Engineer: The target is the RNA polymerase sigma-70 region 4 domain-containing protein from a Planctomycetaceae bacterium: MRLEQFTQIDPEVGDTIFKTHGLTYLERETVRLLFGLCGGYRKTREEITQYLGVSIDQVRLLEANAARKLKDVIV

The starting nanobody, numbered sequentially along its chain, is: QVQLAESGGGLVQAGGSLRLSCAASGRSISNALLGWFRQAPGKERDFVAGITKSGDTTYYADSVKGRFTITRDNYKNTLYLQMDSLKPEDTAVYYCKGNFVSLAVLTIDEVWGQGTLVTVSS

Folding the sequences together gives this model.
Amino acid sequence: MRLEQFTQIDPEVGDTIFKTHGLTYLERETVRLLFGLCGGYRKTREEITQYLGVSIDQVRLLEANAARKLKDVIV
Amino acid sequence: QVQLAESGGGLVQAGGSLRLSCAASGRSISNALLGWFRQAPGKERDFVAGITKSGDTTYYADSVKGRFTITRDNYKNTLYLQMDSLKPEDTAVYYCKGNFVSLAVLTIDEVWGQGTLVTVSS
């Protein structure tokens, strides 16, 4: 692990989030990009709009919906 | 809120050993990615060692491999760094760091301790 990687969540926590039932594809991708899961740097919301082809308002909605679905997950 | 507190620093002769502790309060470390960093005077803060939540994977800077050992005790909510075969170039303030996830707001809380000074005399 390099210094840049120490801005990420624990990989095992990332796996738990990835396996959470009920996230839509775009919600899962939004969380993955926000947390830098699967070997990437964390993305800003502006970068996520470009990556997923959605508006900033859509990113914030996806984020809010994902957070609602994840709030009770034990990690 | 989570707080990290380092202890165990001090003055030691070259070739000696020290064990640093980092006690967490406010949250469990059981799901946190943890590490040690150090900063020598006039230098940038450098990575020393890291450990995943399970302890199965550890990482070391090349300069400390074979001499330093990172461990964690999730029951005691504490991170450790055993430093053996110390050299004058290991002199630095040592900081622990934890990356804690807050799923309700989809954030990573990056928390630093205040640091503990290690001085290695020749």

Analyst: All structures and binding effects here are inferred by computation rather than observed.

Engineer: What does Leu33Ala + Leu103Ile + Ile108Val do to the nanobody?

Analyst: Predicted affinity falls, and no reliable binding position emerges. Originally, Leu33 in CDR1 rests against target Met1, Phe6, Ile9 and Asp10. In CDR3, Leu103 meets target Ile17, Phe35 and Leu70, while Ile108 meets target Gln8, Ile9, Phe35 and Arg42. Shortening two side chains and reshaping another may loosen this largely hydrophobic fit.

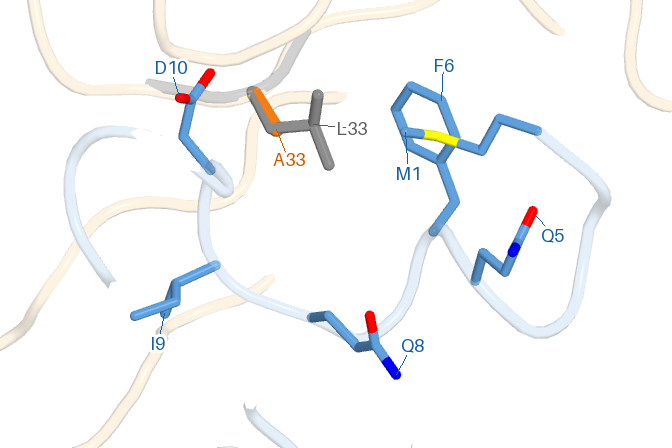
Leu33Ala, overlaid on the starting pose near target Phe6, Ile9 and Asp10, with the old side chain gray, the new one orange and target residues blue. Only one of the repeated predictions is pictured each time, with dashes for its possible hydrogen bonds; the text goes by what most predictions agree on, which may be fewer bonds.

Engineer: What about Ser54Thr + Tyr59Arg + Val101Tyr?

Analyst: The modelled interaction gets much weaker, leaving the placement uncertain. In the starting CDR2, Ser54 hydrogen-bonds to target Glu12 and Tyr59 lies against target Met1. Val101 in CDR3 fits beside target Ile9 and Phe35, where tyrosine may be too bulky, though its effect is not isolated.

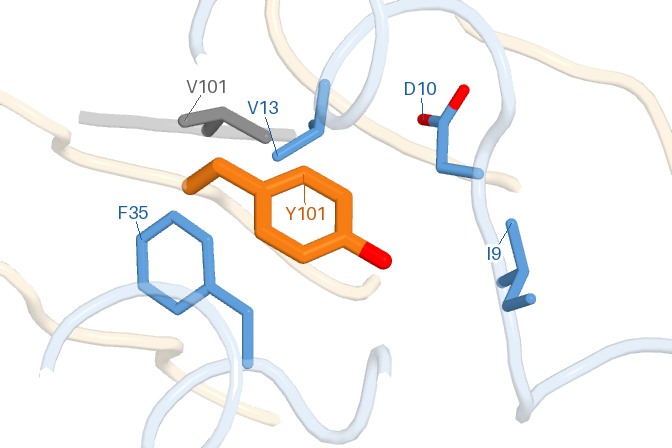
Val101Tyr with target Ile9, Asp10, Val13 and Phe35.

Engineer: And Leu34Phe alone?

Analyst: The predicted effect is strongly negative. The binder's Leu34, in CDR1, only grazes target Phe6, and the mutant has no dependable pose, so contacts explain little. This position usually faces a nanobody's core, where a larger ring could disturb the loop's support.

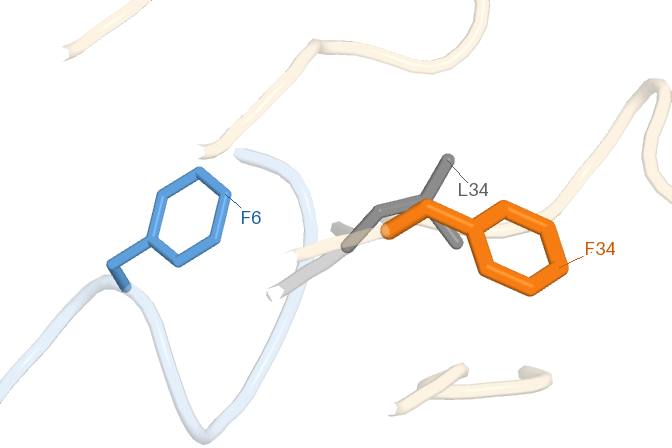
Leu34Phe with target Phe6.

Engineer: How does Leu33Glu + Ser54Gly + Thr107Ile fare?

Analyst: It is far inferior by the score, with no settled arrangement. Glutamate brings negative charge to a position beside target Asp10, and glycine removes the hydroxyl available to target Glu12. Either could be costly. Thr107 in CDR3 starts with only marginal contact to target Phe35.

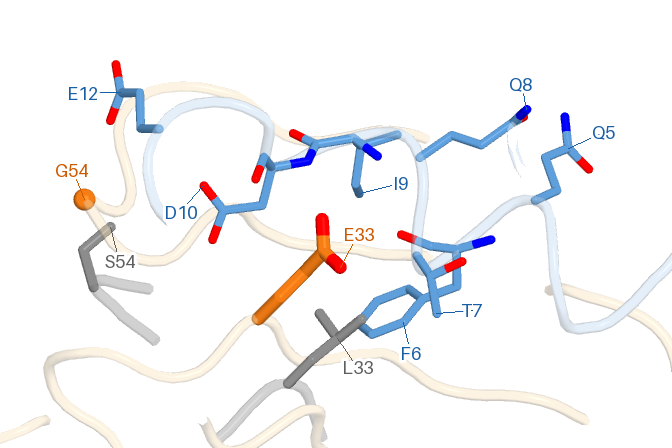
Leu33Glu and Ser54Gly with target Phe6, Asp10 and Glu12.

Engineer: What happens with Gly35Thr?

Analyst: Predicted affinity falls sharply, and the binder cannot be placed with confidence. Gly35, at the end of CDR1, just brushes target Phe6. Having no side chain may be its contribution, leaving room for that ring or for neighboring binder residues.

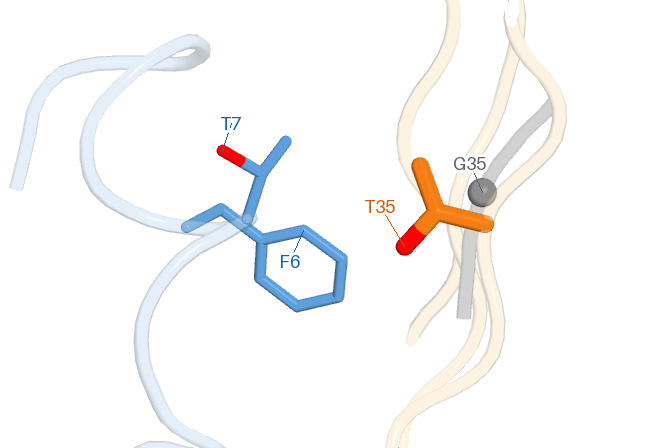
Gly35Thr with target Phe6 and Thr7.

Engineer: How about Val105His + Leu106Tyr + Ile108Met, all in CDR3?

Analyst: The effect is predicted to be very negative, and the docking is unresolved. Val105 hardly reaches target Glu63, but Leu106 nestles against target Leu34, Phe35, Glu63 and Ala67. Tyrosine might crowd that helical surface, and flexible methionine might replace Ile108 poorly beside target Phe35.

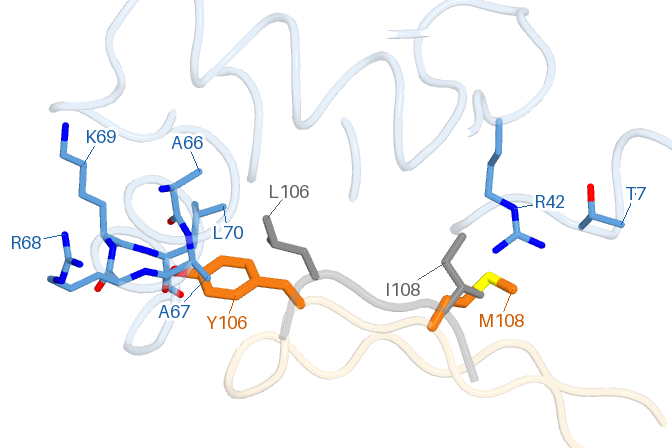
Ile108Met and Leu106Tyr, overlaid on the starting pose near target Thr7, Arg42, Ala67 and Leu70.

Engineer: What comes of Ala32Gly + Asn99Tyr + Ala104Pro?

Analyst: A much weaker modelled interaction, without a trustworthy pose. Asn99 in CDR3 hydrogen-bonds to the backbone of target Phe6 and Gln8, a short-reach role tyrosine is unlikely to reproduce. Ala32 and Ala104 only skim target Asp10 and Ala67, respectively, but glycine and proline could alter their loops' shapes.

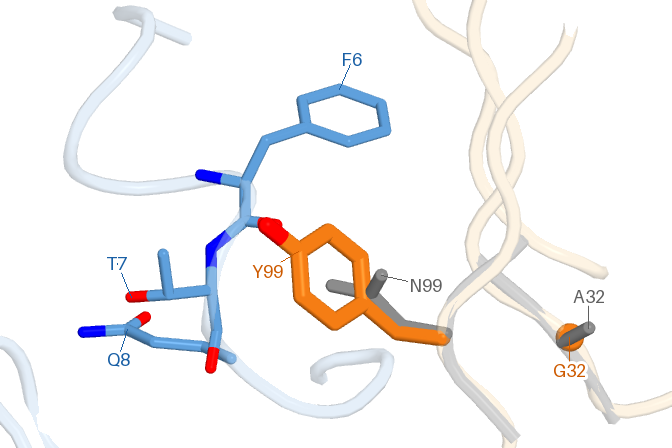
Asn99Tyr and Ala32Gly, overlaid on the starting pose near target Phe6, Thr7 and Gln8.

Engineer: And Ala32Pro + Ser54Glu + Tyr59Phe?

Analyst: This mutant is markedly inferior by the score, and its orientation is uncertain. Replacing Ser54 with glutamate could turn a hydrogen bond to target Glu12 into repulsion. Proline also constrains CDR1, while Phe59 lacks the hydroxyl of the ring that lies against target Met1.

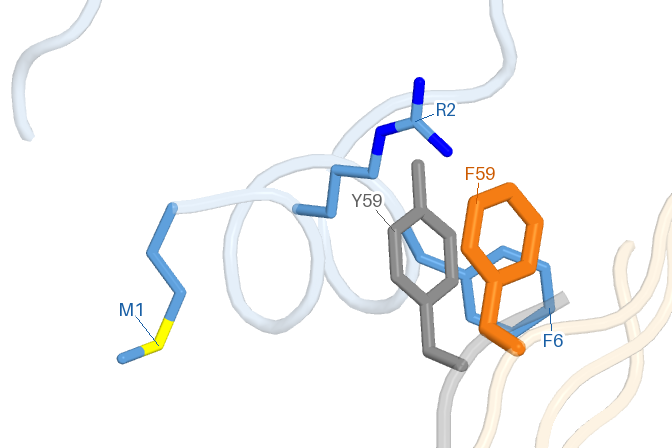
Tyr59Phe with target Met1, Arg2 and Phe6.

Engineer: What does Ala32Gly + Leu33Gly + Val101Ile give?

Analyst: A steep fall in predicted affinity, with no convincing complex. Adjacent glycines may make CDR1 too flexible while removing Leu33's cover over target Phe6 and Ile9. Isoleucine also adds bulk beside target Phe35, so the cause remains shared or unknown.

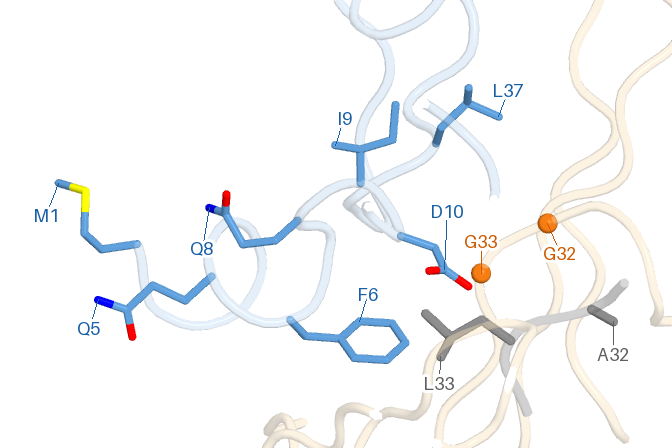
Leu33Gly and Ala32Gly with target Phe6, Ile9 and Asp10.

Engineer: What about Leu33Lys + Lys53His + Leu103Phe?

Analyst: The modelled interaction gets stronger, and this becomes the current lead. Lys33 keeps contact with target Phe6, adds a salt bridge to target Asp10 and hydrogen-bonds to the backbone of target Phe6 and Gln8. Lysine suits such a mixed surface, with a greasy stem and a charged tip.

In CDR2, His53 retains the backbone hydrogen bond to target Asp10 and adds bonds to target Asp10 and Glu12. Phe103 keeps leucine's partners and extends to target Val13, Val73 and Val75, apparently filling the hydrophobic patch better. Elsewhere, binder Asn31 gains a hydrogen bond to the target backbone, while binder Lys97 and Asn99 give some up. No single substitution can take the credit.

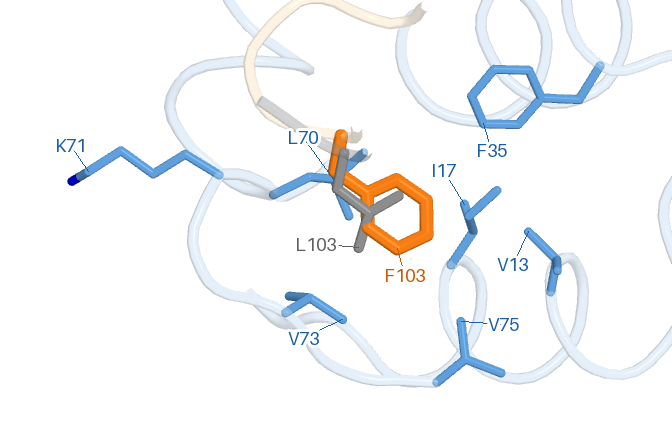
Leu103Phe with target Val13, Ile17, Phe35, Leu70, Val73 and Val75.

Engineer: On that lead, what does Ser28Thr + Asp56Arg + Thr57Lys do?

Analyst: The predicted effect is positive, so all three carry forward in the current lead. Asp56 has no steady contact in the previous lead, whereas Arg56 in CDR2 forms a salt bridge with target Glu12. That plausibly helps, although backbone hydrogen bonds from binder His53 and Ser54 to that glutamate disappear. Binder positions 28 and 57 make no lasting contact before or after, but indirect contributions remain possible.

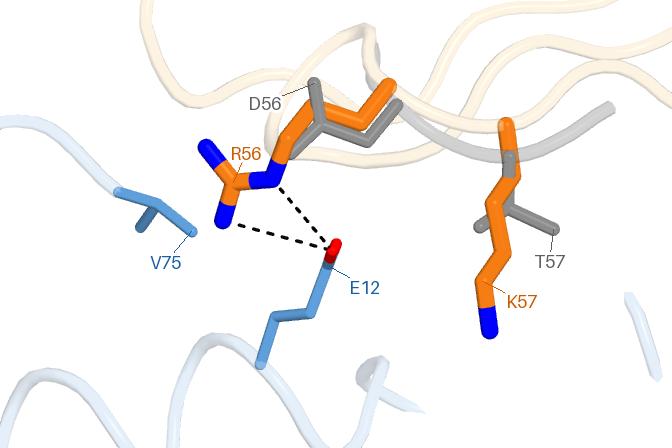
Asp56Arg and Thr57Lys with target Glu12 and Val75.

Engineer: How does Lys33Leu + His53Tyr + Asn99Gly compare?

Analyst: Predicted affinity falls far below the current lead's, and the pose becomes unreliable. The substitutions remove Lys33's charge, replace the His53 ring beside target Asp10, and delete the Asn99 side chain, now bonded to the backbone of target Thr7. Together they probably dismantle the polar network along this target loop.

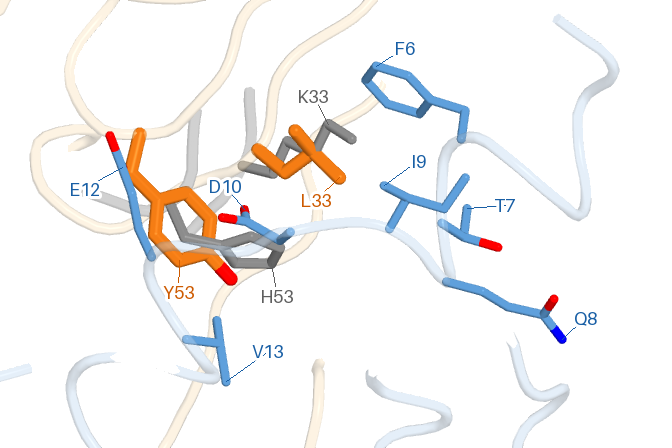
His53Tyr and Lys33Leu with target Phe6, Asp10, Glu12 and Val13.

Engineer: And Lys33Leu by itself?

Analyst: It is also far inferior by the score, with no well-defined placement. Leucine cannot supply the salt bridge to target Asp10 or lysine's hydrogen bonds to the target backbone. Although the starting design accommodates leucine, this isolated reversal suggests the current lead depends on lysine.

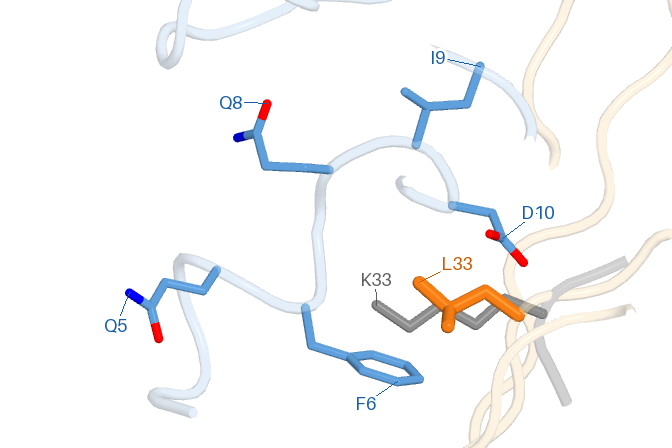
Lys33Leu with target Phe6, Gln8, Ile9 and Asp10.

Engineer: What is the effect of Ser54Ile?

Analyst: The modelled interaction weakens greatly. Isoleucine keeps contact with target Val75 and reaches target Val13, but loses serine's hydrogen bond to target Glu12. Binder Arg56 also loses its salt bridge, and binder His53 its packing against target Asp10. Extra hydrophobic contact seems a poor exchange for that polar arrangement.

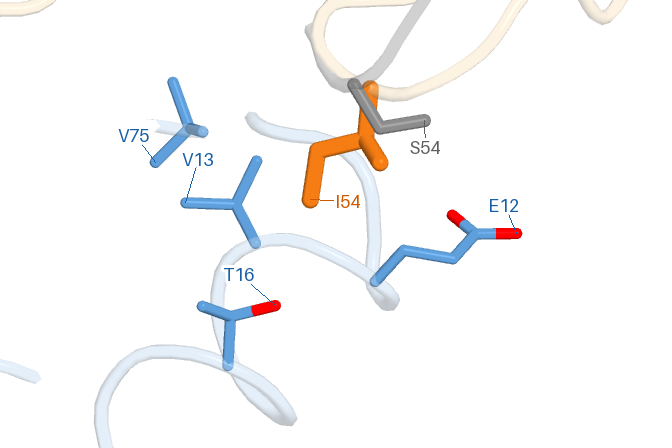
Ser54Ile with target Glu12, Val13, Thr16 and Val75.

Engineer: What about Lys33Arg + Thr52Leu + Arg56Phe?

Analyst: The predicted effect is heavily negative, and the binding geometry is unclear. Arginine preserves Lys33's charge, but its broader tip may not fit. Leucine puts a larger, nonpolar group where CDR2's Thr52 meets target Asp10, and phenylalanine cannot form Arg56's salt bridge to target Glu12. Arginine's own effect stays unresolved.

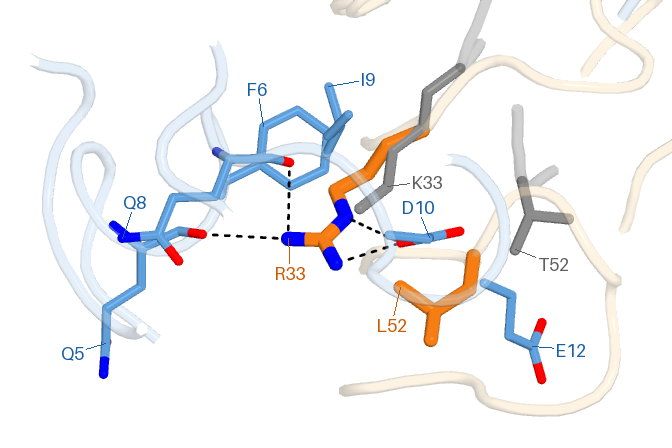
Lys33Arg and Thr52Leu with target Phe6, Asp10 and Glu12.

Engineer: How does Lys33Glu fare?

Analyst: Predicted affinity drops substantially. Glu33 still touches target Phe6 and finds a salt bridge with target Arg2, but it sits near the like charge of target Asp10 and lacks lysine's bonds to the target backbone. Binder Asn31 also loses its hold on target Val73 and Val75. The new bridge and small gains elsewhere apparently cannot compensate.

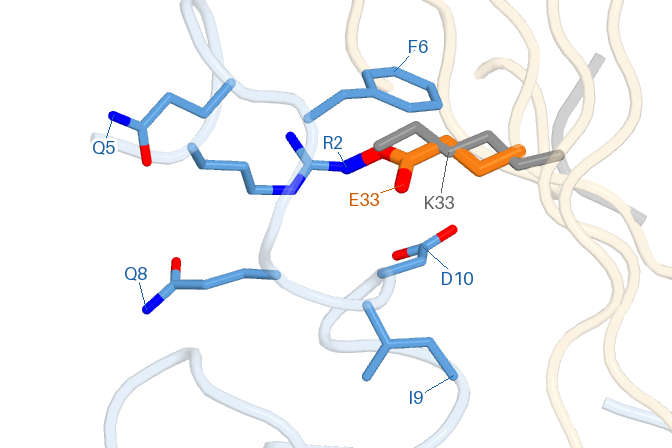
Lys33Glu with target Arg2, Phe6, Gln8 and Asp10.

Engineer: And Arg56Met + Lys97Ile + Phe103Trp?

Analyst: That mutant is inferior by the score. Met56 only grazes target Glu12, without a salt bridge. Ile97 in CDR3 keeps lysine's contact with target Phe6 but not target Leu3. Trp103 reaches target Lys71 and hydrogen-bonds to the backbone of target Val73, yet loses packing against target Val13, Val73 and Val75. The losses seem to outweigh the gains, without singling out one substitution.

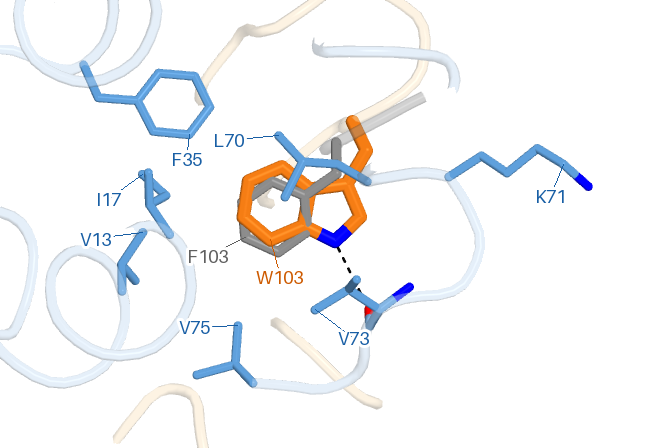
Phe103Trp with target Val13, Ile17, Phe35, Leu70, Lys71 and Val73.

Engineer: What does Ser102Asn do?

Analyst: Predicted affinity rises, making this the current lead. Ser102 in CDR3 only brushes target Phe35, and Asn102 has no persistent target contact, so the contacts do not explain the gain. An influence on the loop's shape is possible.

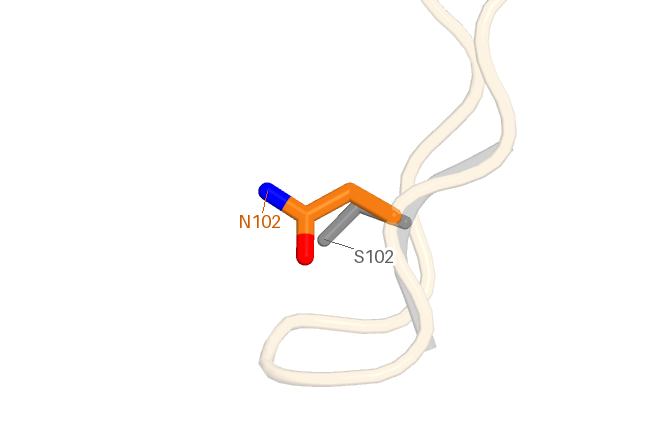
Ser102Asn, with no target residue close enough to be drawn.

Engineer: What about Ser30Leu + Thr52His + Ala104Ile?

Analyst: The modelled interaction gets considerably weaker. Leu30 in CDR1 makes fuller contact with target Ile74. His52 preserves threonine's contacts with target Asp10 and Glu12, and Ile104 touches target Lys71 as alanine does. However, binder Ser54 and Arg56 both lose their bonds to target Glu12. The larger histidine may displace them, though it is not tested alone.

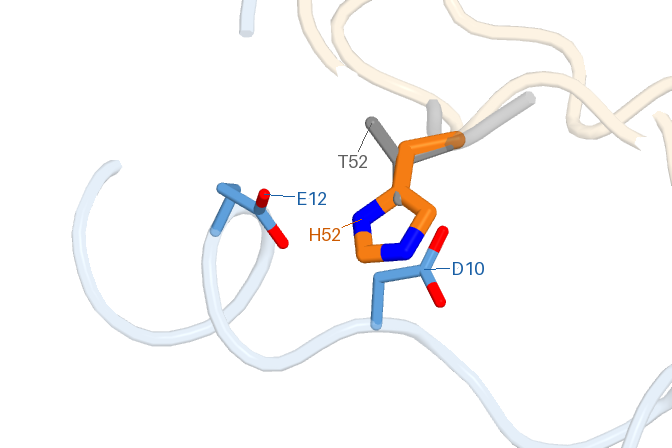
Thr52His with target Asp10 and Glu12.

Engineer: Which design comes out best overall?

Analyst: The one carrying Ser28Thr + Leu33Lys + Lys53His + Asp56Arg + Thr57Lys + Ser102Asn + Leu103Phe. It is far superior to the start by the score, with a confidently predicted interface: QVQLAESGGGLVQAGGSLRLSCAASGRTISNAKLGWFRQAPGKERDFVAGITHSGRKTYYADSVKGRFTITRDNYKNTLYLQMDSLKPEDTAVYYCKGNFVNFAVLTIDEVWGQGTLVTVSS

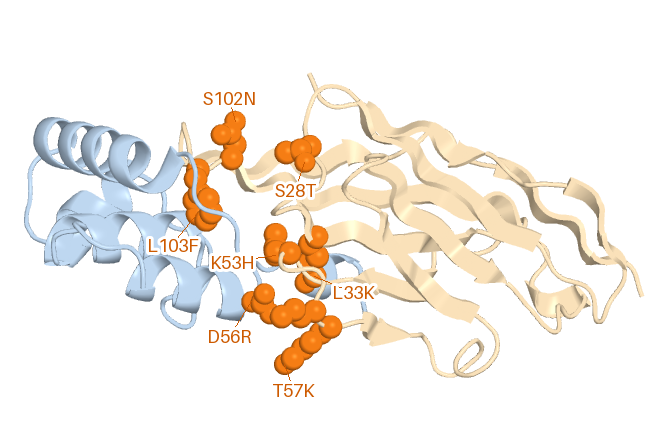
The whole final complex, with the target pale blue, the binder pale orange and side chains that differ from the start as orange spheres.

Engineer: What does this target want from a binder?

Analyst: The predictions favor polar partners for its acidic residues and well-fitted hydrophobic groups on its helices. The best-supported preferences are lysine at binder position 33, pairing with target Asp10 and the nearby backbone, and a small polar serine at 54, bonding to target Glu12. Binder Thr52, His53 and positively charged Arg56 complete that network, while binder Asn31 and Asn99 hydrogen-bond to the target backbone.

On the hydrophobic side, the predictions favor phenylalanine at binder position 103 and the aliphatic Val101, Leu106 and Ile108, covering target Phe35 and its surroundings, though these are only changed in combinations. Binder Phe37 and Lys97 rest against target Phe6, and binder Glu110 pairs with target Arg42. Asparagine is favored at binder position 102 for unclear reasons.

The predictions argue against added bulk at binder positions 34 and 35, leucine or negative charge in place of Lys33, and hydrophobic contact gained at the expense of the bonds to target Glu12.